# Fitting a helical minibinder to a ricin B lectin domain

The binder covered a patch of loops and short stretches of strand on a ricin B lectin domain-containing protein from *Rhizoctonia solani*. This surface combined aromatic side chains, which offer broad faces for packing, with polar side chains and exposed backbone groups.

Target sequence: MSGPVGPDQPQCSCSSQHNLAVSPGTYVIKNVMTGMVIDLYGGSPAEETVIDVCHYHGGSNQKWKLDPSGYGQHVILRSVSTSSYIWVPYRLGASEILTKSSNTPQQWDINKADRGFYISPVQYPEYVLDLFHGSNVEHAKIGLWKNLHADNQKWYFLPA

Starting binder, 63 residues: DEAVEEYFRRLAILDRAEFRSVLEMAKKDPEKYLELIKSHVGDEELAKRVKERAIRFLEERLA

The two are predicted to dock like this:
Amino acid sequence: MSGPVGPDQPQCSCSSQHNLAVSPGTYVIKNVMTGMVIDLYGGSPAEETVIDVCHYHGGSNQKWKLDPSGYGQHVILRSVSTSSYIWVPYRLGASEILTKSSNTPQQWDINKADRGFYISPVQYPEYVLDLFHGSNVEHAKIGLWKNLHADNQKWYFLPA
Amino acid sequence: DEAVEEYFRRLAILDRAEFRSVLEMAKKDPEKYLELIKSHVGDEELAKRVKERAIRFLEERLA
């Protein structure tokens, strides 16, 4: 039996951190269709605070820390302002599908799109964060929708 | 038709500013709006009918 040889190579590594589509770091998450960014409403630390989109203004409530969750390619997304996590209470068939903050982490898969990335909850991989109907106004809603490869479902991760 | 029901359920929760934004897109670029709806409901003929219904829905809310 022969193991891997040579220096550390990304192709030879089985580390989940080396296989992440987006590296751990701090990001502004910008919608491909509208250019609006994911925003924690008011920078509030309260449970179930609205997470929607706004024009970029540079506040810490528009910045998100991406870290590996410790399992496979799964990540967590945490507000720089409050350390609250991006969360969707979605259950298949449930009416409550909008993004909110939680003090309990939810795991996400970040998958490459033709431009930017899809952001999928691990439990429902055919669903993605969707800027509802491509609305381009302040505080437009984000929630889960089936991945239809539409531009309002794609997000750039811009180093902050 | 579960996809259509879901589409309108998610349209109905928008506020007035969001309604205006979507209707403006529908008027300024009706083919882009049709493509977006088609992405959500999956069928071209159905998407055309959903588009007409969605525009009427939006116009009624904004009247």

The binder's first helix lay against target Phe132, His133 and Trp145. Its second followed the target segment from Ser135 to Lys141, and its third reached target Met33 and Leu148. All structures and binding effects here were computed, and none was tested by experiment. Each variant was made from, and compared with, the best design so far, called the working design.

## 1. L11F and A17Y

Binder Leu11 packed against target His133 and hydrogen-bonded to it through its own backbone, while Ala17 rested on target Val137. With both made aromatic, predicted affinity fell. Phe11 kept the His133 contacts, but Tyr17 only grazed Val137, and binder Tyr7 lost contact with target Trp145. The added bulk may have disturbed the fit, though neither substitution was tested alone.

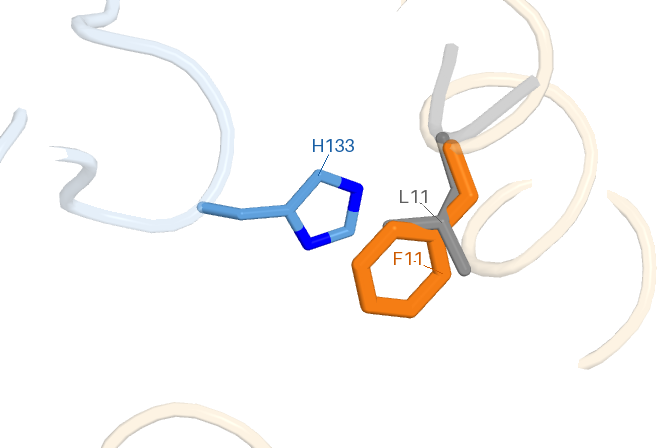
L11F beside target His133, with the old side chain gray, the new one orange and target residues blue. Throughout, dashed lines are the polar contacts of just the one model drawn; a bond that most other predictions lack is treated as absent in the text.

## 2. Y7Q and R10Y

In helix 1, Tyr7 lay against target His133 and Trp145, while Arg10 touched target Ile97, Phe132 and Trp145 and hydrogen-bonded to the Leu144 backbone. The variant ranked about the same and was not adopted. Tyr10 packed among the target's aromatic rings and formed hydrogen bonds to Asp130 and Asn152, whereas Gln7 scarcely reached His133. A gain at one position may have offset a loss at the other.

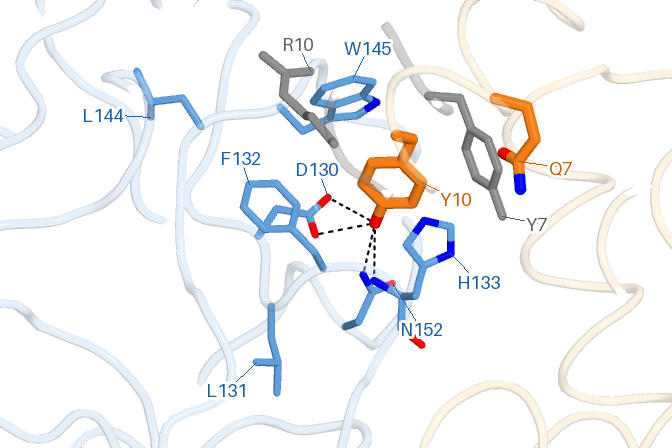
R10Y and Y7Q with target residues including Asp130, His133, Trp145 and Asn152.

## 3. E18L

Glu18, in helix 2, packed against target Ser135 and Ala140 and held Lys141 by a salt bridge and a hydrogen bond to its backbone. The predicted effect of leucine was strongly negative, and no reliable binding arrangement emerged. Leucine can make neither polar interaction, which suggested that the carboxylate anchored this helix.

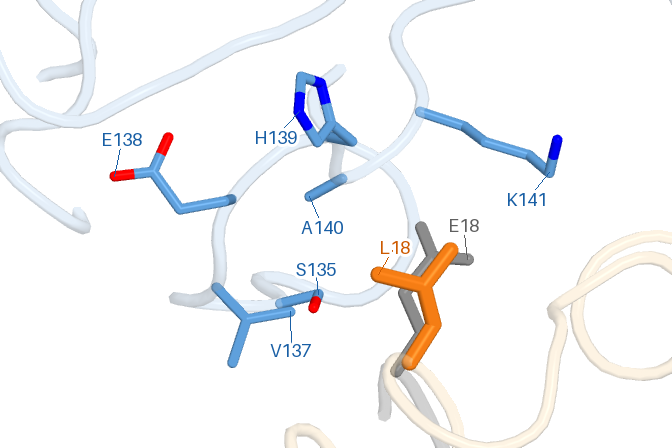
E18L near target Ser135, Ala140 and Lys141.

## 4. Y33R

Tyr33, in helix 3, had no consistent contact with the target. With arginine in its place, predicted affinity rose, and the variant became the working design. Arg33 hydrogen-bonded to the backbone of target His133, although binder Ser21 lost its packing against target Ser135. The long, flexible arginine probably brought a donor within reach of a carbonyl that tyrosine had left unused.

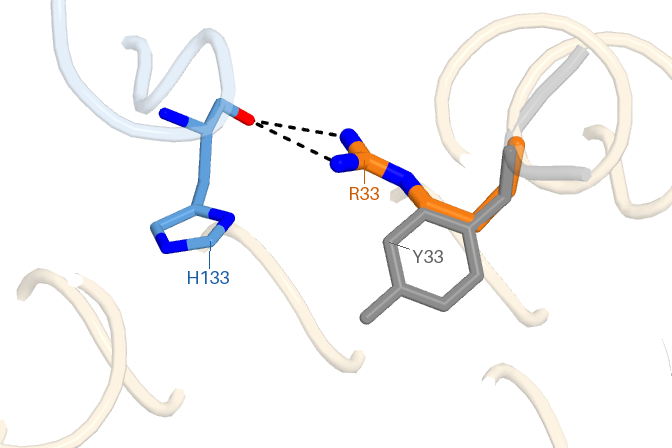
Y33R beside target His133.

## 5. D15A and L36A

Asp15, in the loop after helix 1, formed a salt bridge with target Lys141 in the working design. Leu36, in helix 3, brushed target His133, Ala150 and Asn152. The double alanine variant ranked far lower and could not be placed confidently on the target. Loss of the charge pair, the nonpolar bulk or both could have been responsible.

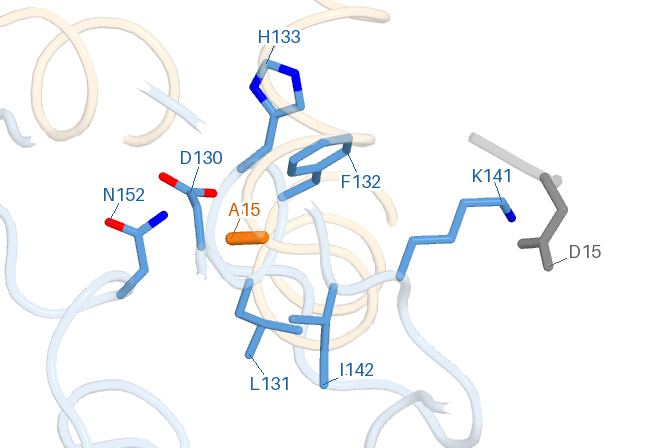
D15A laid onto the earlier design's pose, near target Phe132, His133 and Lys141.

## 6. R10V and I37V

Binder Arg10 stretched across target Ile97, Phe132 and Trp145 to the Leu144 backbone, while Ile37, in helix 3, made no lasting target contact. Substituting valine for both was predicted to be helpful, and both were carried forward.

Val10 retained the packing against Phe132 and Trp145 without arginine's hydrogen bonds, and Val37 stayed off the interface. Binder Glu6 now touched target Trp145, and Met25 touched target Asn136, although Tyr7 and Ile13 lost some packing. The helices may have settled more favorably, but the credit could not be assigned to either valine.

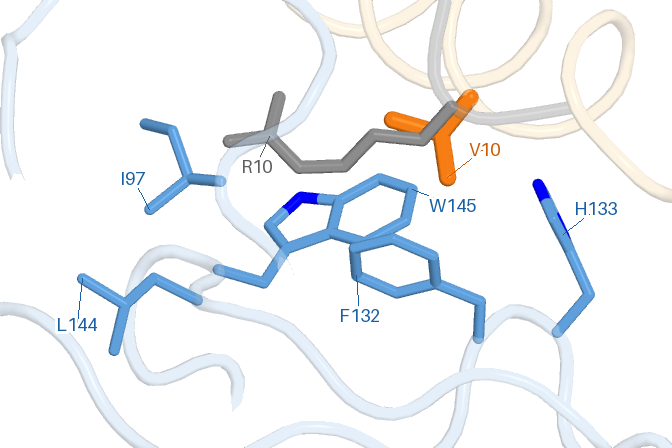
R10V among target Ile97, Phe132, His133, Leu144 and Trp145.

## 7. Y7F

Binder Tyr7 packed against target His133 and hydrogen-bonded to it through its own backbone. Predicted affinity fell sharply with phenylalanine, and the model gave no dependable complex. The contacts did not explain this, since phenylalanine retains both the ring and the backbone and lacks only the hydroxyl.

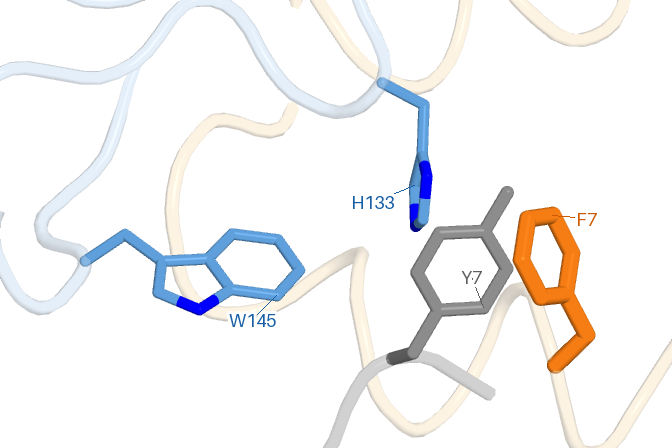
Y7F superimposed on the earlier design's pose, with target His133 and Trp145.

## 8. V10R and S39Y

Binder Val10 sat against target Phe132 and Trp145, and Ser39, in helix 3, lightly touched target Leu148 and Ala150. This variant ranked far lower. Arg10 recovered its earlier hydrogen bonds and Tyr39 packed against Ala150, so added contacts did not ensure a better prediction. The return of arginine may have undone an earlier gain, or tyrosine may have been too bulky at position 39.

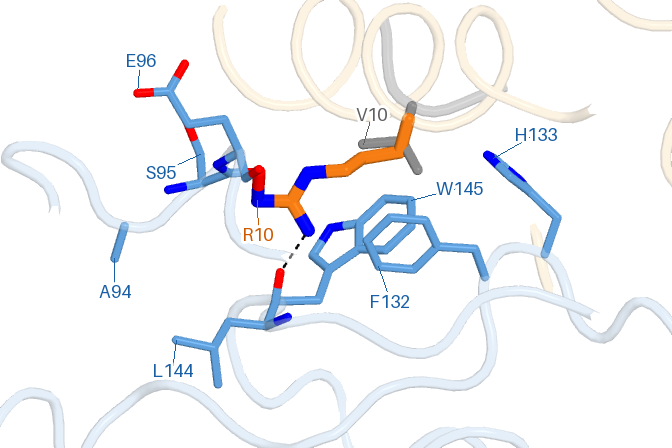
V10R near target Phe132, His133, Leu144 and Trp145.

## 9. L36A

Binder Leu36 made glancing contacts with target Met33, His133, Ala150 and Asn152. Alanine, this time introduced alone, was predicted to be very harmful. Ala36 had no stable target contact, and binder Met25 lost its contact with target Asn136. Leucine probably filled space between the proteins that mattered more than its light contacts implied.

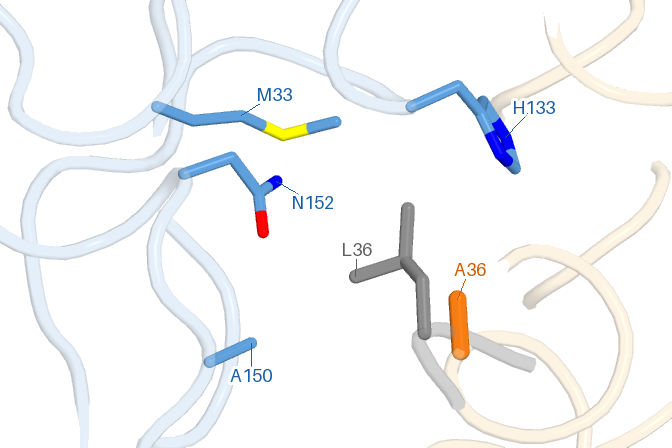
L36A with target Met33, His133, Ala150 and Asn152.

## 10. E6D

Glu6, in helix 1, leaned against target Trp145. Shortening it to aspartate had a large negative predicted effect and left the binder's placement uncertain. Because the charge was unchanged, the likelier causes were reduced reach toward the indole ring and aspartate's weaker tendency to form a helix.

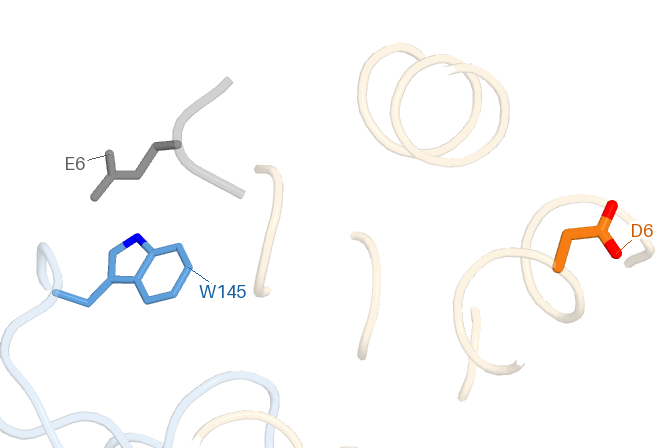
E6D laid onto the earlier design's pose beside target Trp145.

## 11. E6L and K32E

Binder Glu6 contacted target Trp145, while Lys32, in helix 3, lay against target Met33. When both were replaced, predicted affinity dropped steeply, and no convincing complex was found. One substitution removed a charge and the other reversed one, so altered electrostatics may have contributed, but their effects could not be separated.

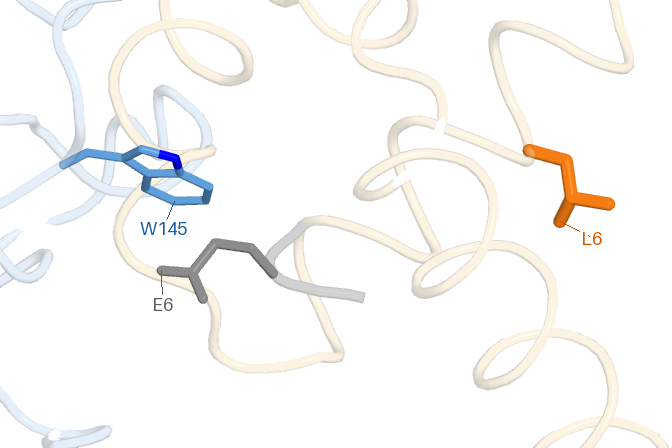
E6L and target Trp145, with the variant overlaid on the earlier design's pose.

## 12. L14T and H40Y

Leu14, in the binder's first loop, packed against target His133, and His40, in helix 3, met target Trp145 and Leu148. The variant ranked far below the working design, with no well-defined bound position. Threonine may have covered His133 too poorly, or the larger tyrosine may have crowded the space beside Trp145.

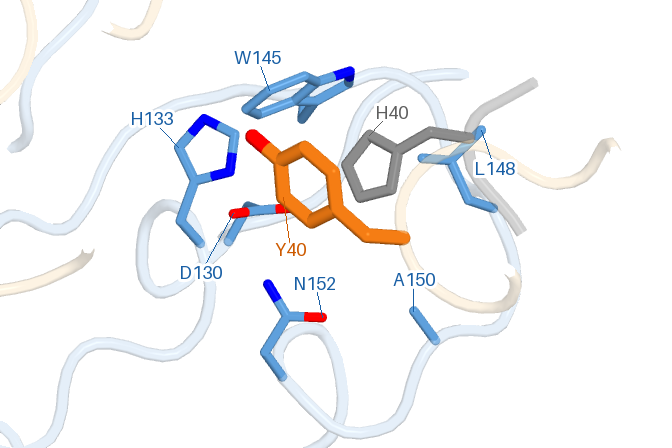
H40Y placed on the earlier design's pose near target His133, Trp145 and Leu148.

## 13. Y7D and L14R

Binder Tyr7 and Leu14 both pressed against target His133. Making them charged was predicted to be highly harmful, and the binding arrangement became unreliable. The pair probably stripped away some of the aromatic and aliphatic packing around the histidine while introducing groups that are costly to remove from water.

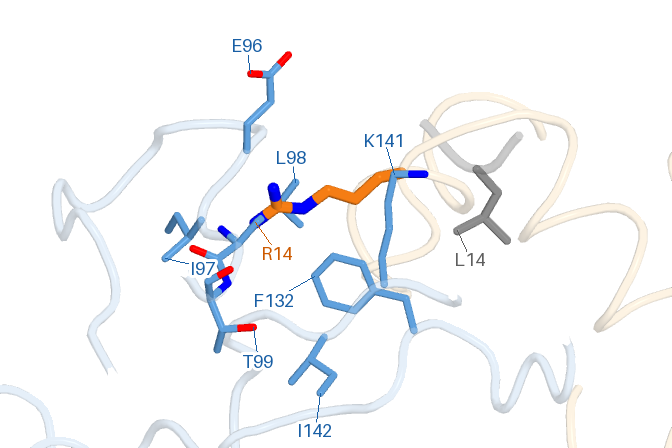
L14R overlaid on the earlier design's pose near target Leu98, Phe132 and Lys141.

## 14. K32I

Binder Lys32 rested against target Met33. With isoleucine there, predicted affinity fell. Ile32 made only marginal contact with the methionine, suggesting that its shorter, branched side chain reached this part of the target less easily than lysine's flexible one.

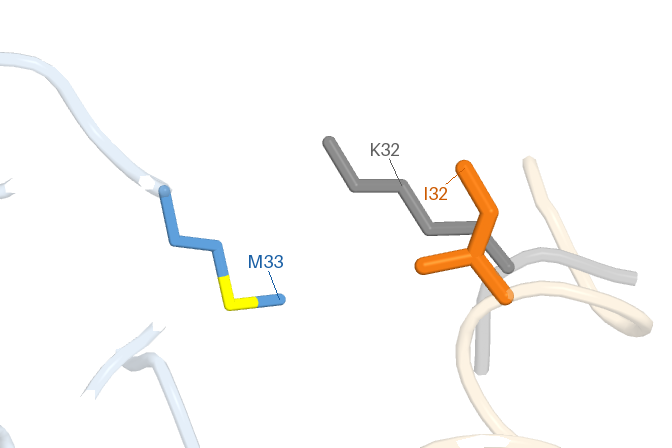
K32I beside target Met33.

## 15. V22Q and K32M

Val22, in helix 2, touched target Ser135, and binder Lys32 touched target Met33. The predicted effect of the pair was negative. Met32 preserved the packing, and Gln22 gained hydrogen bonds to Ser135 and the target His133 backbone. However, target Asn136 lost a hydrogen bond from binder Ser21 and its packing with Met25, so the new interactions may have displaced more useful ones.

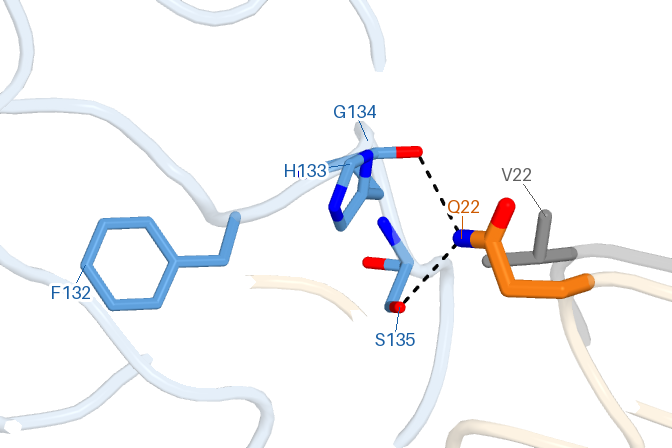
V22Q with target Phe132, His133, Gly134 and Ser135.

## 16. V10K and E35S

Binder Val10 packed against target Phe132 and Trp145, while Glu35, in helix 3, had no persistent target contact. The variant ranked higher and became the working design.

Lys10 lay along target Phe132, His133 and Trp145 and formed a salt bridge with Asp130, while Ser35 remained off the interface. Binder Ile13 and Glu18 gained packing against target Lys141, and Leu36 against His133, although Tyr7 lost its backbone hydrogen bond and His40 its contact with Trp145. Lysine plausibly suited the site by offering a hydrocarbon stem to the rings and a positive tip to the acid, but a contribution from E35S could not be excluded.

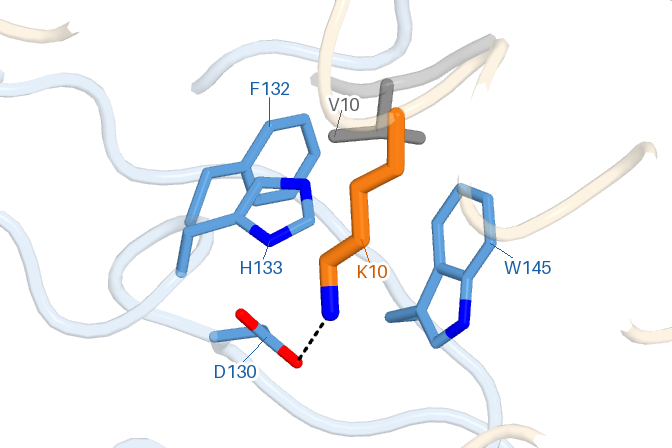
V10K among target Asp130, Phe132, His133 and Trp145.

## 17. D15L

The binder's loop residue Asp15 paired with target Lys141. Leucine lowered predicted affinity greatly, and the complex could no longer be modeled with confidence. Loss of the salt bridge was the simplest explanation, consistent with the earlier variant containing D15A, though aspartate may also have helped shape the loop.

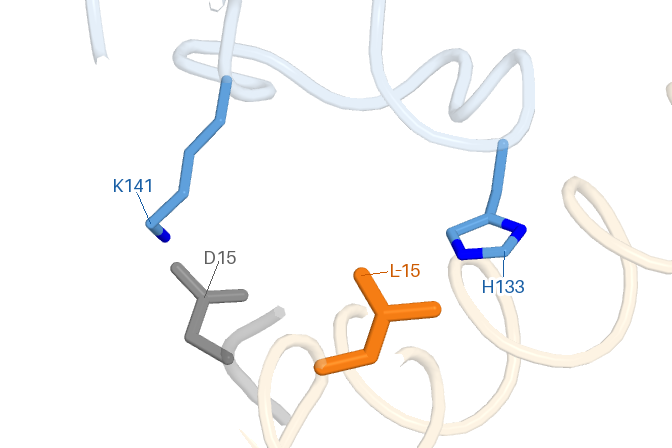
D15L superimposed on the earlier design's pose, with target His133 and Lys141.

## 18. E18K and S21P

In helix 2, Glu18 engaged both the charge and the backbone of target Lys141, while Ser21 hydrogen-bonded to target Ser135 and Asn136. The variant ranked far lower and had no trustworthy placement. Lys18 would be expected to repel Lys141, and proline would remove the serine hydroxyl and could distort the helix. Either might have sufficed.

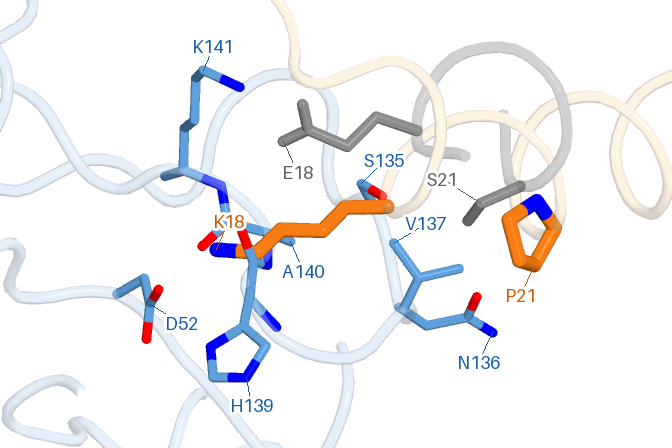
E18K and S21P laid onto the earlier design's pose near target Ser135, Asn136 and Lys141.

## The final design and the target's preferences

Variant 16 was the best design overall, carrying R10K, Y33R, E35S and I37V relative to the start. It ranked far higher than the starting binder, and its interface was predicted with confidence.

Final sequence: DEAVEEYFRKLAILDRAEFRSVLEMAKKDPEKRLSLVKSHVGDEELAKRVKERAIRFLEERLA

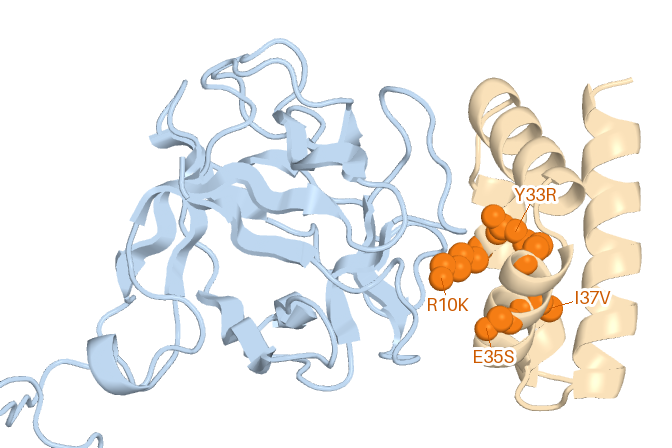
The whole final complex, with the target pale blue, the binder pale orange and side chains that differ from the start as orange spheres.

The predictions favored a binder that surrounded target His133, with Tyr7, Leu11, Leu14 and Leu36 supplying aromatic or aliphatic packing and Arg33 donating a hydrogen bond to its backbone. Position 10 accepted several side chains against target Phe132 and Trp145, and the best design used a lysine that also reached Asp130. Nearby, binder Glu6 lay against target Trp145 and His40 against target Leu148. On the polar side, the predictions favored acids at binder positions 15 and 18 facing target Lys141, with a small hydrogen-bonding residue at position 21 beside target Ser135 and Asn136.

They disfavored replacing either of those acids with a nonpolar residue, shortening Glu6 or Leu36, exchanging Tyr7 for phenylalanine, and placing isoleucine at position 32. Variants with tyrosine at binder position 17, 39 or 40 also ranked lower, although each carried a second substitution, so the case against bulk at those positions was less certain.